The target is endo alpha-1,4 polygalactosaminidase from Nocardioidaceae.

Target sequence: MDDPLCAGRFRRVELDNLDSWDRSRRLITRADNRAFAKILTRRGHAAGLAVAQKNWAELATVGPELGFDFVVAEECGRYRECGAYAAAYGDRVLVAEYRRKDFRRACTRWGDRLSIVLRDRAVSVDGVNRRC

Starting binder: MRKYKAKIGFPNGVYVKIYDEDIEKFIDAAAELLKAAFKFFGFSEELLEKVLKEIKEYWKNPKKYEFKSDDFYVRFYRD

This is the structural model for those sequences.
Amino acid sequence: MDDPLCAGRFRRVELDNLDSWDRSRRLITRADNRAFAKILTRRGHAAGLAVAQKNWAELATVGPELGFDFVVAEECGRYRECGAYAAAYGDRVLVAEYRRKDFRRACTRWGDRLSIVLRDRAVSVDGVNRRC
Amino acid sequence: MRKYKAKIGFPNGVYVKIYDEDIEKFIDAAAELLKAAFKFFGFSEELLEKVLKEIKEYWKNPKKYEFKSDDFYVRFYRD
């Protein structure tokens, strides 16, 4: 998730791949990713930066408690997860969709509340870049 | 205004991206996140001091910077 989606919130820290322990069958993530996230949000704030959670809808209910200021949610329209993010973060949800049908559905349901863009997956300069 | 970006990856698969327009604040943020991560993972203090010295010199030639080991990596970019 790069510059065009977050242009108005450039100064920030993003924590990504937070669900890595789940995909790794927990062999490479012995450390508690929640505890690590809390340490990083604290240090990002001490450095004067906003800190974003990237994806992981299951974490959304505790994300603000861990210190995240907003979420960057890829394909929450596609996977019907935007409600979970919105319940935890209100309108502080930035959504990127990569398929036109998912984008249209997300805009219909969430376009008045959330910031939603349609991009190509490479997020290229010449690729699609449309907001609701 | 110049835009500075960093990506820092850790052994648990988590990675951090840092975005700032102030090079001194950008470097300070990277340093603080690395210090916290090194303490969390128990990485070598000698390695931390080496990497911190290298990133603090970034302001002198802010094109790109990369460090990579078996445990973690750091990459700096500039627009």
């Amino acid at each position: 998730m790069d510059d065009p989606l977050c242009a108005g919130r450039f100064r920030r820290v993003e924590l990504d791949n937070l669900d890595s322990w789940d995909r790794s069958r927990r062999l490479i993530t012995r450390a508690d990713n929640r505890a690590f996230a809390k340490i990083l949000t604290r240090r990002g704030h001490a450095a004067g930066l906003a800190v974003a959670q990237k994806n992981w809808a299951e974490l959304a209910t505790v994300g603000p408690e861990l210190g995240f200021d907003f979420v960057v949610a890829e394909e929450c329209g596609r996977y019907r997860e935007c409600g979970a993010y919105a319940a935890a973060y209100g309108d502080r949800v930035l959504v990127a969709e990569y398929r036109r049908k998912d984008f249209r559905r997300a805009c219909t349901r969430w376009g008045d509340r959330l910031s939603i863009v349609l991009r190509d997956r490479a997020v290229s300069v010449d690729g699609v870049n449309r907001r609701c | 205004m110049r835009k500075y970006k960093a990506k820092i990856g850790f052994p648990n698969g988590v990675y951090v991206k840092i975005y700032d327009e102030d090079i001194e604040k950008f470097i300070d943020a990277a340093a603080e996140l690395l210090k916290a991560a090194f303490k969390f993972f128990g990485f070598s203090e000698e390695l931390l001091e080496k990497v911190l010295k290298e990133i603090k010199e970034y302001w002198k030639n802010p094109k790109k910077y990369e460090f990579k080991s078996d445990d973690f990596y750091v990459r700096f970019y500039r627009d």

All structures and binding changes here are computational predictions, and none has been checked by experiment.

## Mutant 1: P11F and Y19M

Binder P11, in a loop, has no stable target contact. Y19, on strand 2, packs against target F10, R12 and E14 and pairs its backbone with R12. The mutant is predicted to be a far worse binder than the reference, the best design so far, which here is the starting binder. It has no reliable bound structure. Losing the ring at 19 may be responsible, as may a change in loop shape without proline.

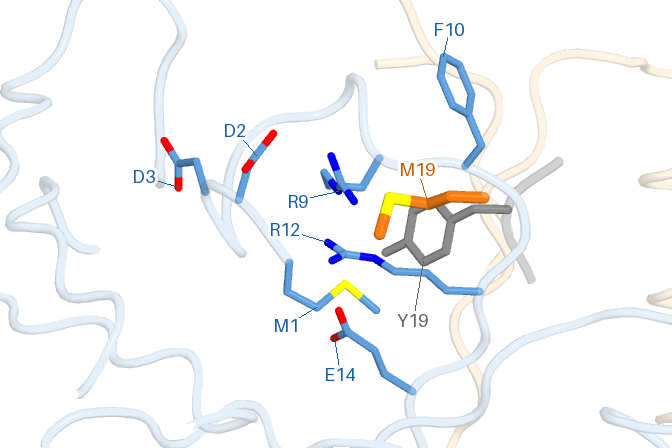
Y19M near target F10, R12 and E14, with the old side chain gray, the new one orange and target residues blue. Each close-up shows one of several predicted models, with close polar atoms joined by dashes; the description keeps to bonds found in a majority of the models.

## Mutant 2: A29Y and K35Y

On binder helix 1, A29 grazes target A47 and L49, and K35 grazes target R43. In the model, these substitutions hurt binding badly. Y29 lies against target V13, R43, G44, A47 and L49, while Y35 finds no lasting partner. Binder K3, Y19 and E21 all lose target F10, suggesting that the added bulk shifts the binder out of position.

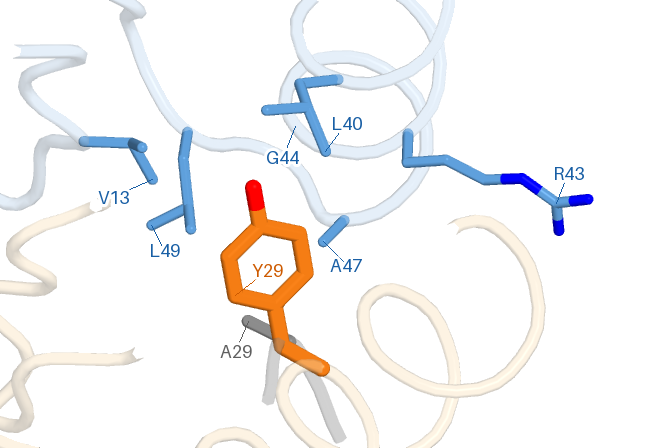
A29Y among target V13, R43, G44, A47 and L49.

## Mutant 3: Y4H and F41L

Binder Y4, on strand 1, brushes target F10, and F41, on helix 1, rests against target F36. Predicted affinity goes down sharply. The complex cannot be modelled with confidence. Leucine may be a poor replacement for a ring beside target F36, but its effect cannot be separated from that of Y4H.

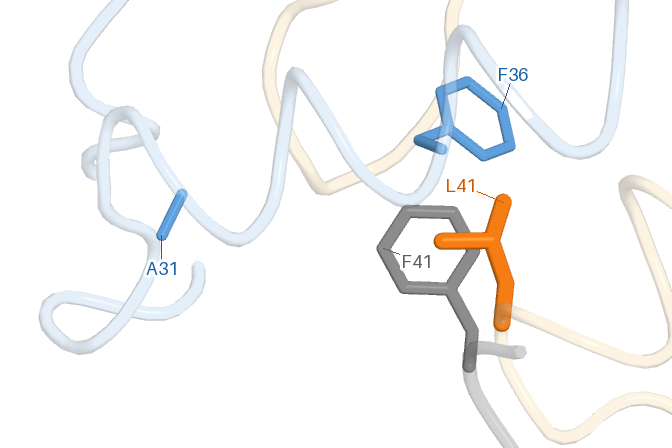
F41L beside target A31 and F36.

## Mutant 4: D20K and E32S

Binder D20, on strand 2, forms a salt bridge with target R11, and E32, on helix 1, forms one with target R43. Computed binding is greatly weakened relative to the reference. No dependable pose emerges. Charge is the likely cause, since both arginines lose an acidic partner and lysine could repel R11.

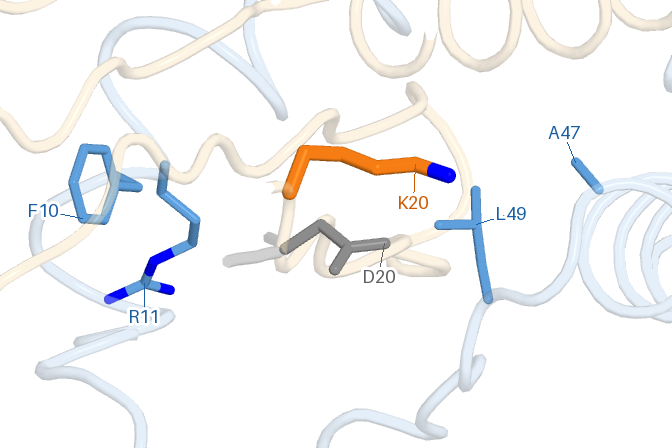
D20K near target F10, R11, A47 and L49.

## Mutant 5: Y19W and D79A

Binder Y19 lies across target F10, R12 and E14, whereas the binder's terminal D79 has no persistent contact. The model expects binding to fall. W19 keeps the backbone hydrogen bond and the packing with target R12 and E14, but target F10 loses its contacts with this position and with binder K3 and E21. K3 meets target G8 instead. Tryptophan may be too large to sit well here.

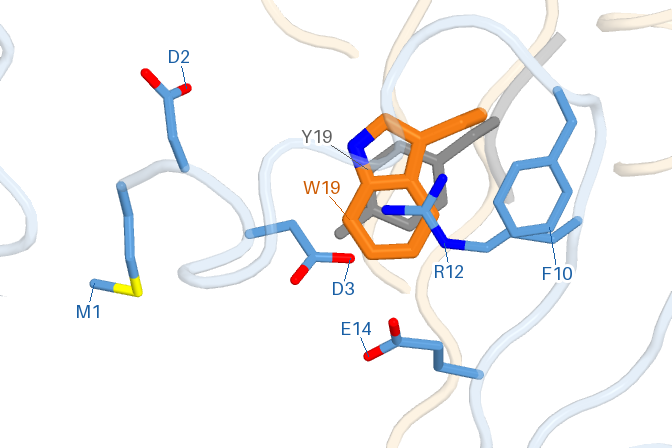
Y19W with target F10, R12 and E14.

## Mutant 6: V16I and F40Y

Binder V16, on strand 2, contacts target L15, and F40, on helix 1, contacts target F36 and I39. One would expect this mutant to bind about as tightly as the reference, which is retained. I16 additionally reaches target L40, and Y40 keeps its packing while hydrogen bonding to the backbone of target D32. These conservative changes seem tolerated, though the extra contacts bring no evident gain.

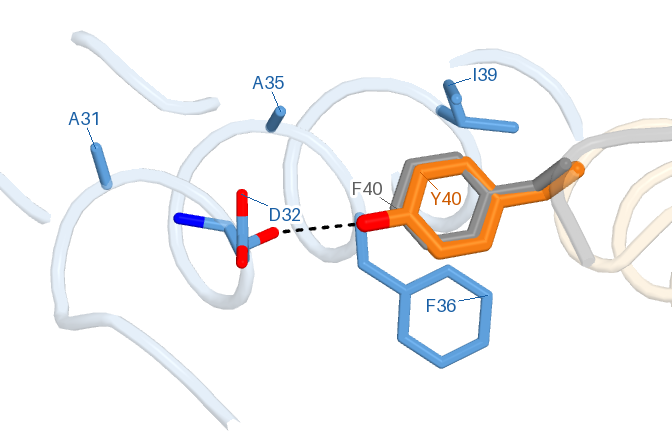
F40Y near target D32, F36 and I39.

## Mutant 7: A37Y and F41I

Binder A37 and F41, a turn apart on helix 1, both press against target F36. The mutant is modelled as a much poorer binder than the reference. Its placement on the target is uncertain. Tyrosine probably overfills the space that alanine occupies, and isoleucine removes a ring from the same cluster.

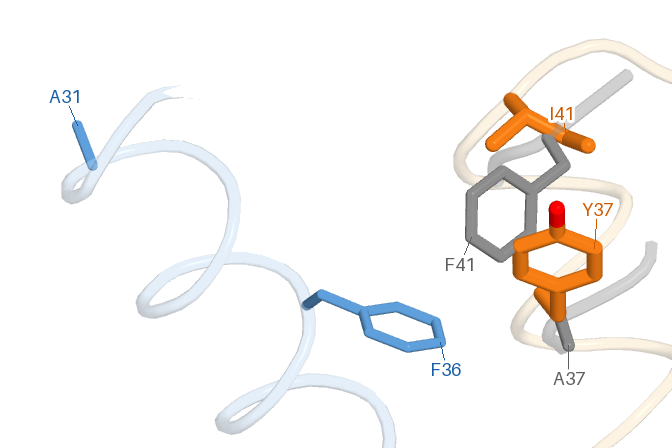
A37Y and F41I beside target A31 and F36.

## Mutant 8: Y4R and A29N

Binder Y4 lightly touches target F10, as A29 does target A47 and L49. The pair is predicted to hurt binding severely. There is no trustworthy complex to inspect. Polar asparagine may suit those nonpolar neighbors poorly, or Y4 may support the binder's own fold.

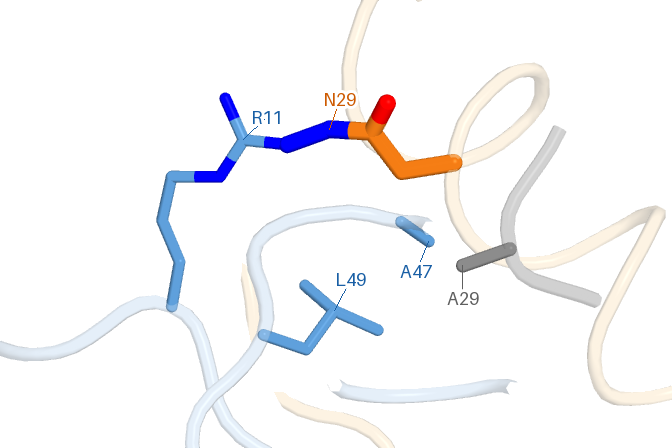
A29N near target R11, A47 and L49.

## Mutant 9: Y4M and Y19E

Binder Y4 sits at the edge of target F10, and Y19 covers target F10, R12 and E14. Predicted affinity drops steeply. The model settles on no clear pose. Glutamate at 19 gives up the ring and would bring a negative charge near target E14, a plausible penalty, although Y4M may contribute.

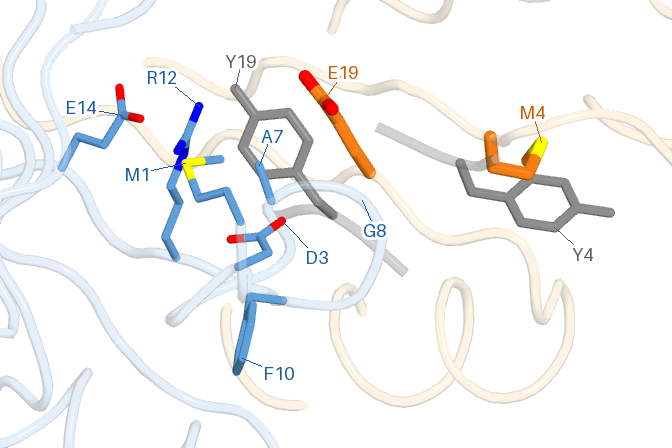
Y19E and Y4M around target F10, R12 and E14.

## Mutant 10: F10L and Y19F

The binder's own F10, on strand 1, contacts target F36, while binder Y19 contacts target F10, R12 and E14. Computed binding improves, and this mutant becomes the reference. L10 and F19 keep their predecessors' contacts. Binder F40 trades target I39 for D32, and binder V14 loses target F36. The hydroxyl at 19 appears dispensable, but the contacts do not explain the gain or show which substitution supplies it.

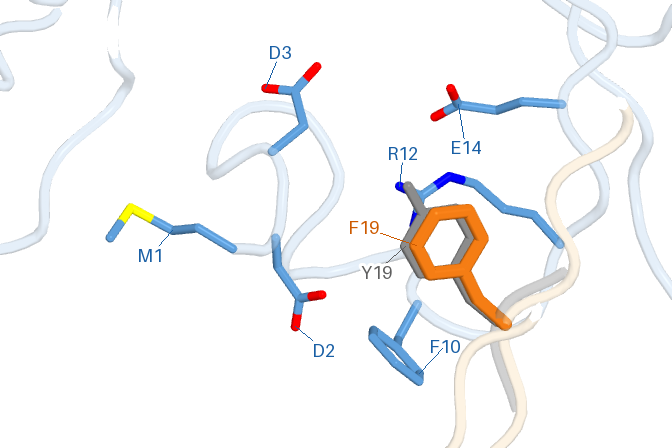
Y19F with target F10, R12 and E14.

## Mutant 11: K3R and K17R

Binder K3, in a loop, leans on target F10. K17, on strand 2, pairs its backbone with target E14 and lies near the positive charge of target K54. The model expects binding to decline. R3 forms a salt bridge with target D3, and R17 with target D16, but they sit near target R12 and K54, respectively. Binder positions 3, 5 and 19 all lose target F10, and V16 loses target L15. The lost packing probably outweighs the new charge pairs.

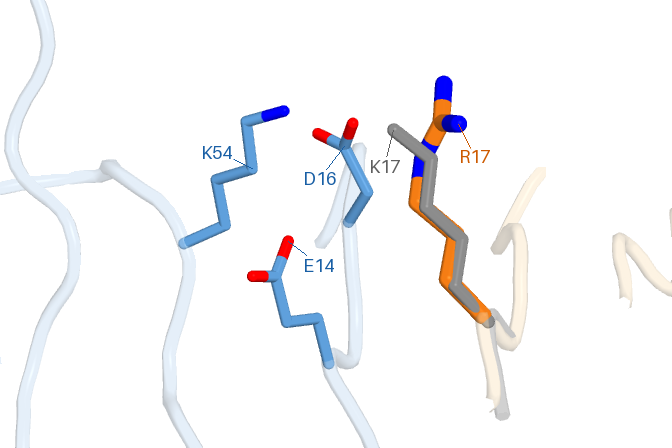
K17R among target E14, D16 and K54.

## Mutant 12: N12T and F26L

Binder N12, in the loop before strand 2, hydrogen bonds to target N33 and, through its backbone, to target S20. F26, on helix 1, makes no regular target contact. One would expect roughly the same affinity, and the reference stays. T12 keeps the S20 bond and exchanges the N33 bond for packing against target S24 and I28. Elsewhere, binder K17 gains a salt bridge with target E14, while binder K5 and L33 lose target F10 and R43, respectively. Gains and losses may cancel.

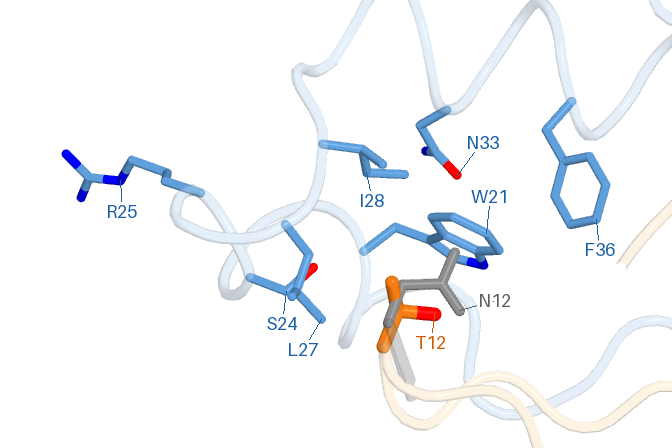
N12T near target S24, I28 and N33.

## Mutant 13: V14M and A37S

Binder V14, on strand 2, touches target L18, and A37 touches target F36. The mutant is predicted to be a better binder than the reference, and both substitutions carry forward. M14 reaches target F36 as well as L18, S37 only skims target F36 and L40, and binder F19 loses its packing with target E14. The longer, flexible methionine may fill space beside F36, though it is never tested alone.

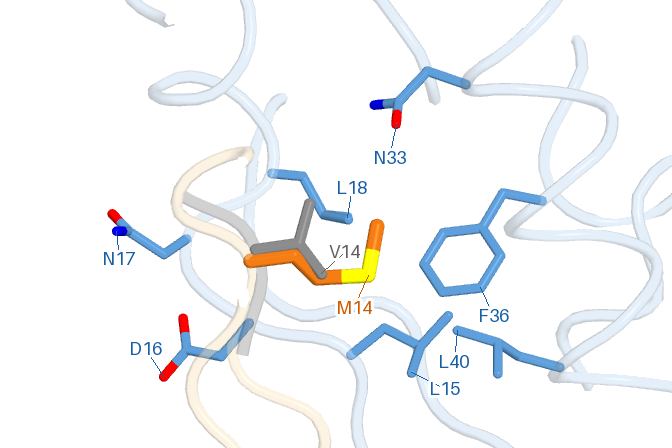
V14M among target L15, L18, F36 and L40.

## Mutant 14: N12T and Y15I

In the current reference, binder N12 contacts target I28 and hydrogen bonds to target N33. Y15, on strand 2, lies over target D16 and N17 and pairs its backbone with D16. The substitutions help modelled binding, giving a new reference. T12 packs against target L27 and I28, and I15 retains only the backbone pairing. The backbones of T12 and M14 bond to target S20, although M14 leaves target L18. The loop may seat better. Since N12T brings no net gain in mutant 12, any benefit from it may depend on the accompanying changes.

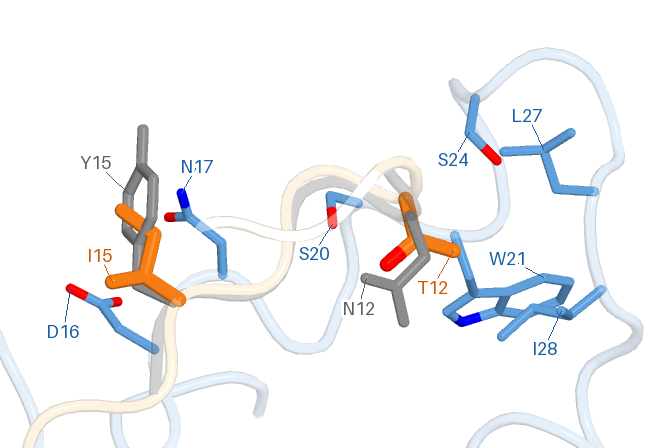
N12T and Y15I with target D16, N17, S20, L27 and I28.

## Mutant 15: F19I and F40H

Binder F19 rests on target F10 and R12, and binder F40 on target I28, D32 and F36. Predicted affinity goes down. I19 holds on to target R12 but loses F10, as does binder K5. H40 keeps target F36 and hydrogen bonds to D32, but gives up I28. A new polar bond apparently does not repay the reduced nonpolar packing at the two sites.

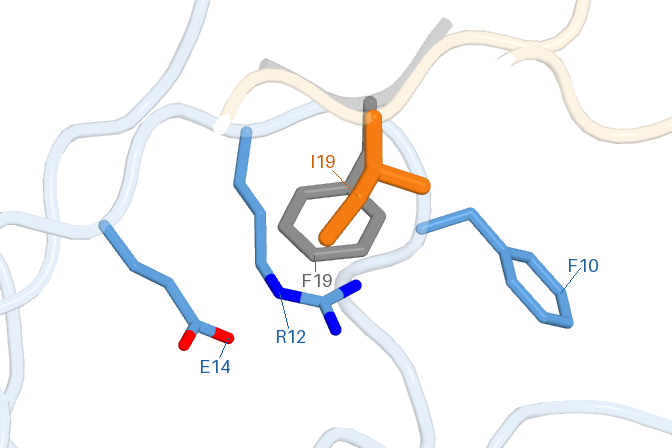
F19I beside target F10, R12 and E14.

## Mutant 16: V16F and S37L

Binder V16 sits against target L15, and S37 makes glancing contact with target F36 and L40. One would expect the mutant to bind far more weakly than the reference. No convincing bound arrangement is found. Both side chains grow considerably, so crowding between the binder and target is a likely cause.

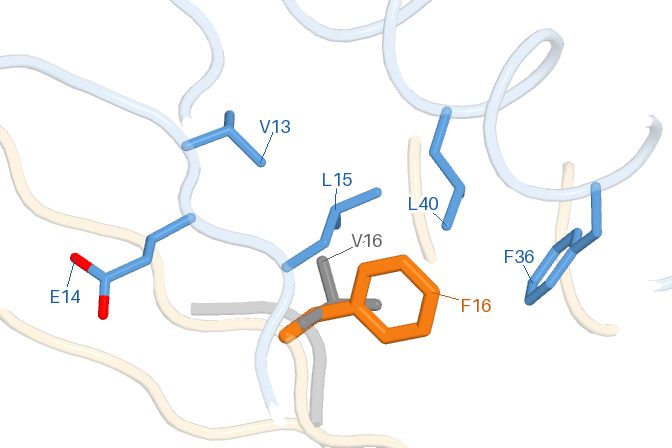
V16F laid onto the reference pose, near target V13, L15, F36 and L40.

## The final design

The best design is mutant 14, which carries F10L, N12T, V14M, Y15I, Y19F and A37S. It is predicted to bind far better than the starting binder, and its interface is modelled with confidence.

Final binder: MRKYKAKIGLPTGMIVKIFDEDIEKFIDAAAELLKASFKFFGFSEELLEKVLKEIKEYWKNPKKYEFKSDDFYVRFYRD

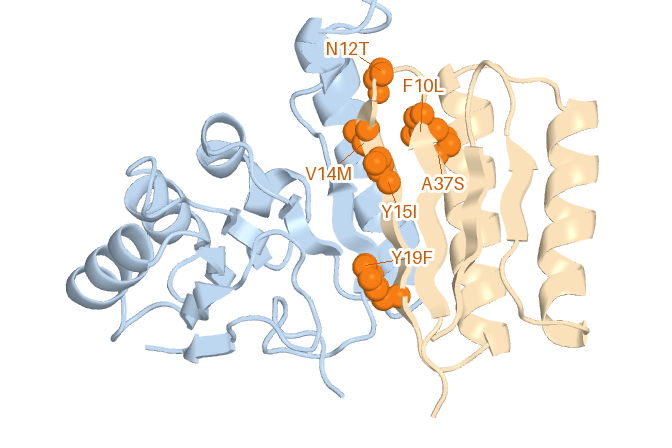
The final complex, with the target pale blue, the binder pale orange and side chains that differ from the start as orange spheres.

## What this target wants

The predictions favor a binder strand that pairs with the target's backbone, joining binder positions 15, 17 and 19 to target D16, E14 and R12. Because substitutions come in pairs, preferences at single positions remain inferences. Position 19 appears to need a six-membered aromatic ring, which contacts target F10 alongside binder K3, K5 and E21. Mutants with methionine, glutamate, isoleucine or tryptophan there all fare worse.

Around target F36, the models favor a nonpolar cluster of binder L10, M14, F40 and F41, with a small residue at 37. Binder V16 and L33 extend the packing to target L15, V13 and L40, and T12 fits against target L27 and I28. Acidic side chains at binder 20 and 32 complement target R11 and R43, while binder K17 pairs with target E14 and D16.

The predictions argue against bulk at binder 29 or 37, a ring at 16, replacing Y4 or F41, and removing both acidic partners of the arginines. New contacts appear to be a poor trade when they cost much of the packing around target F10.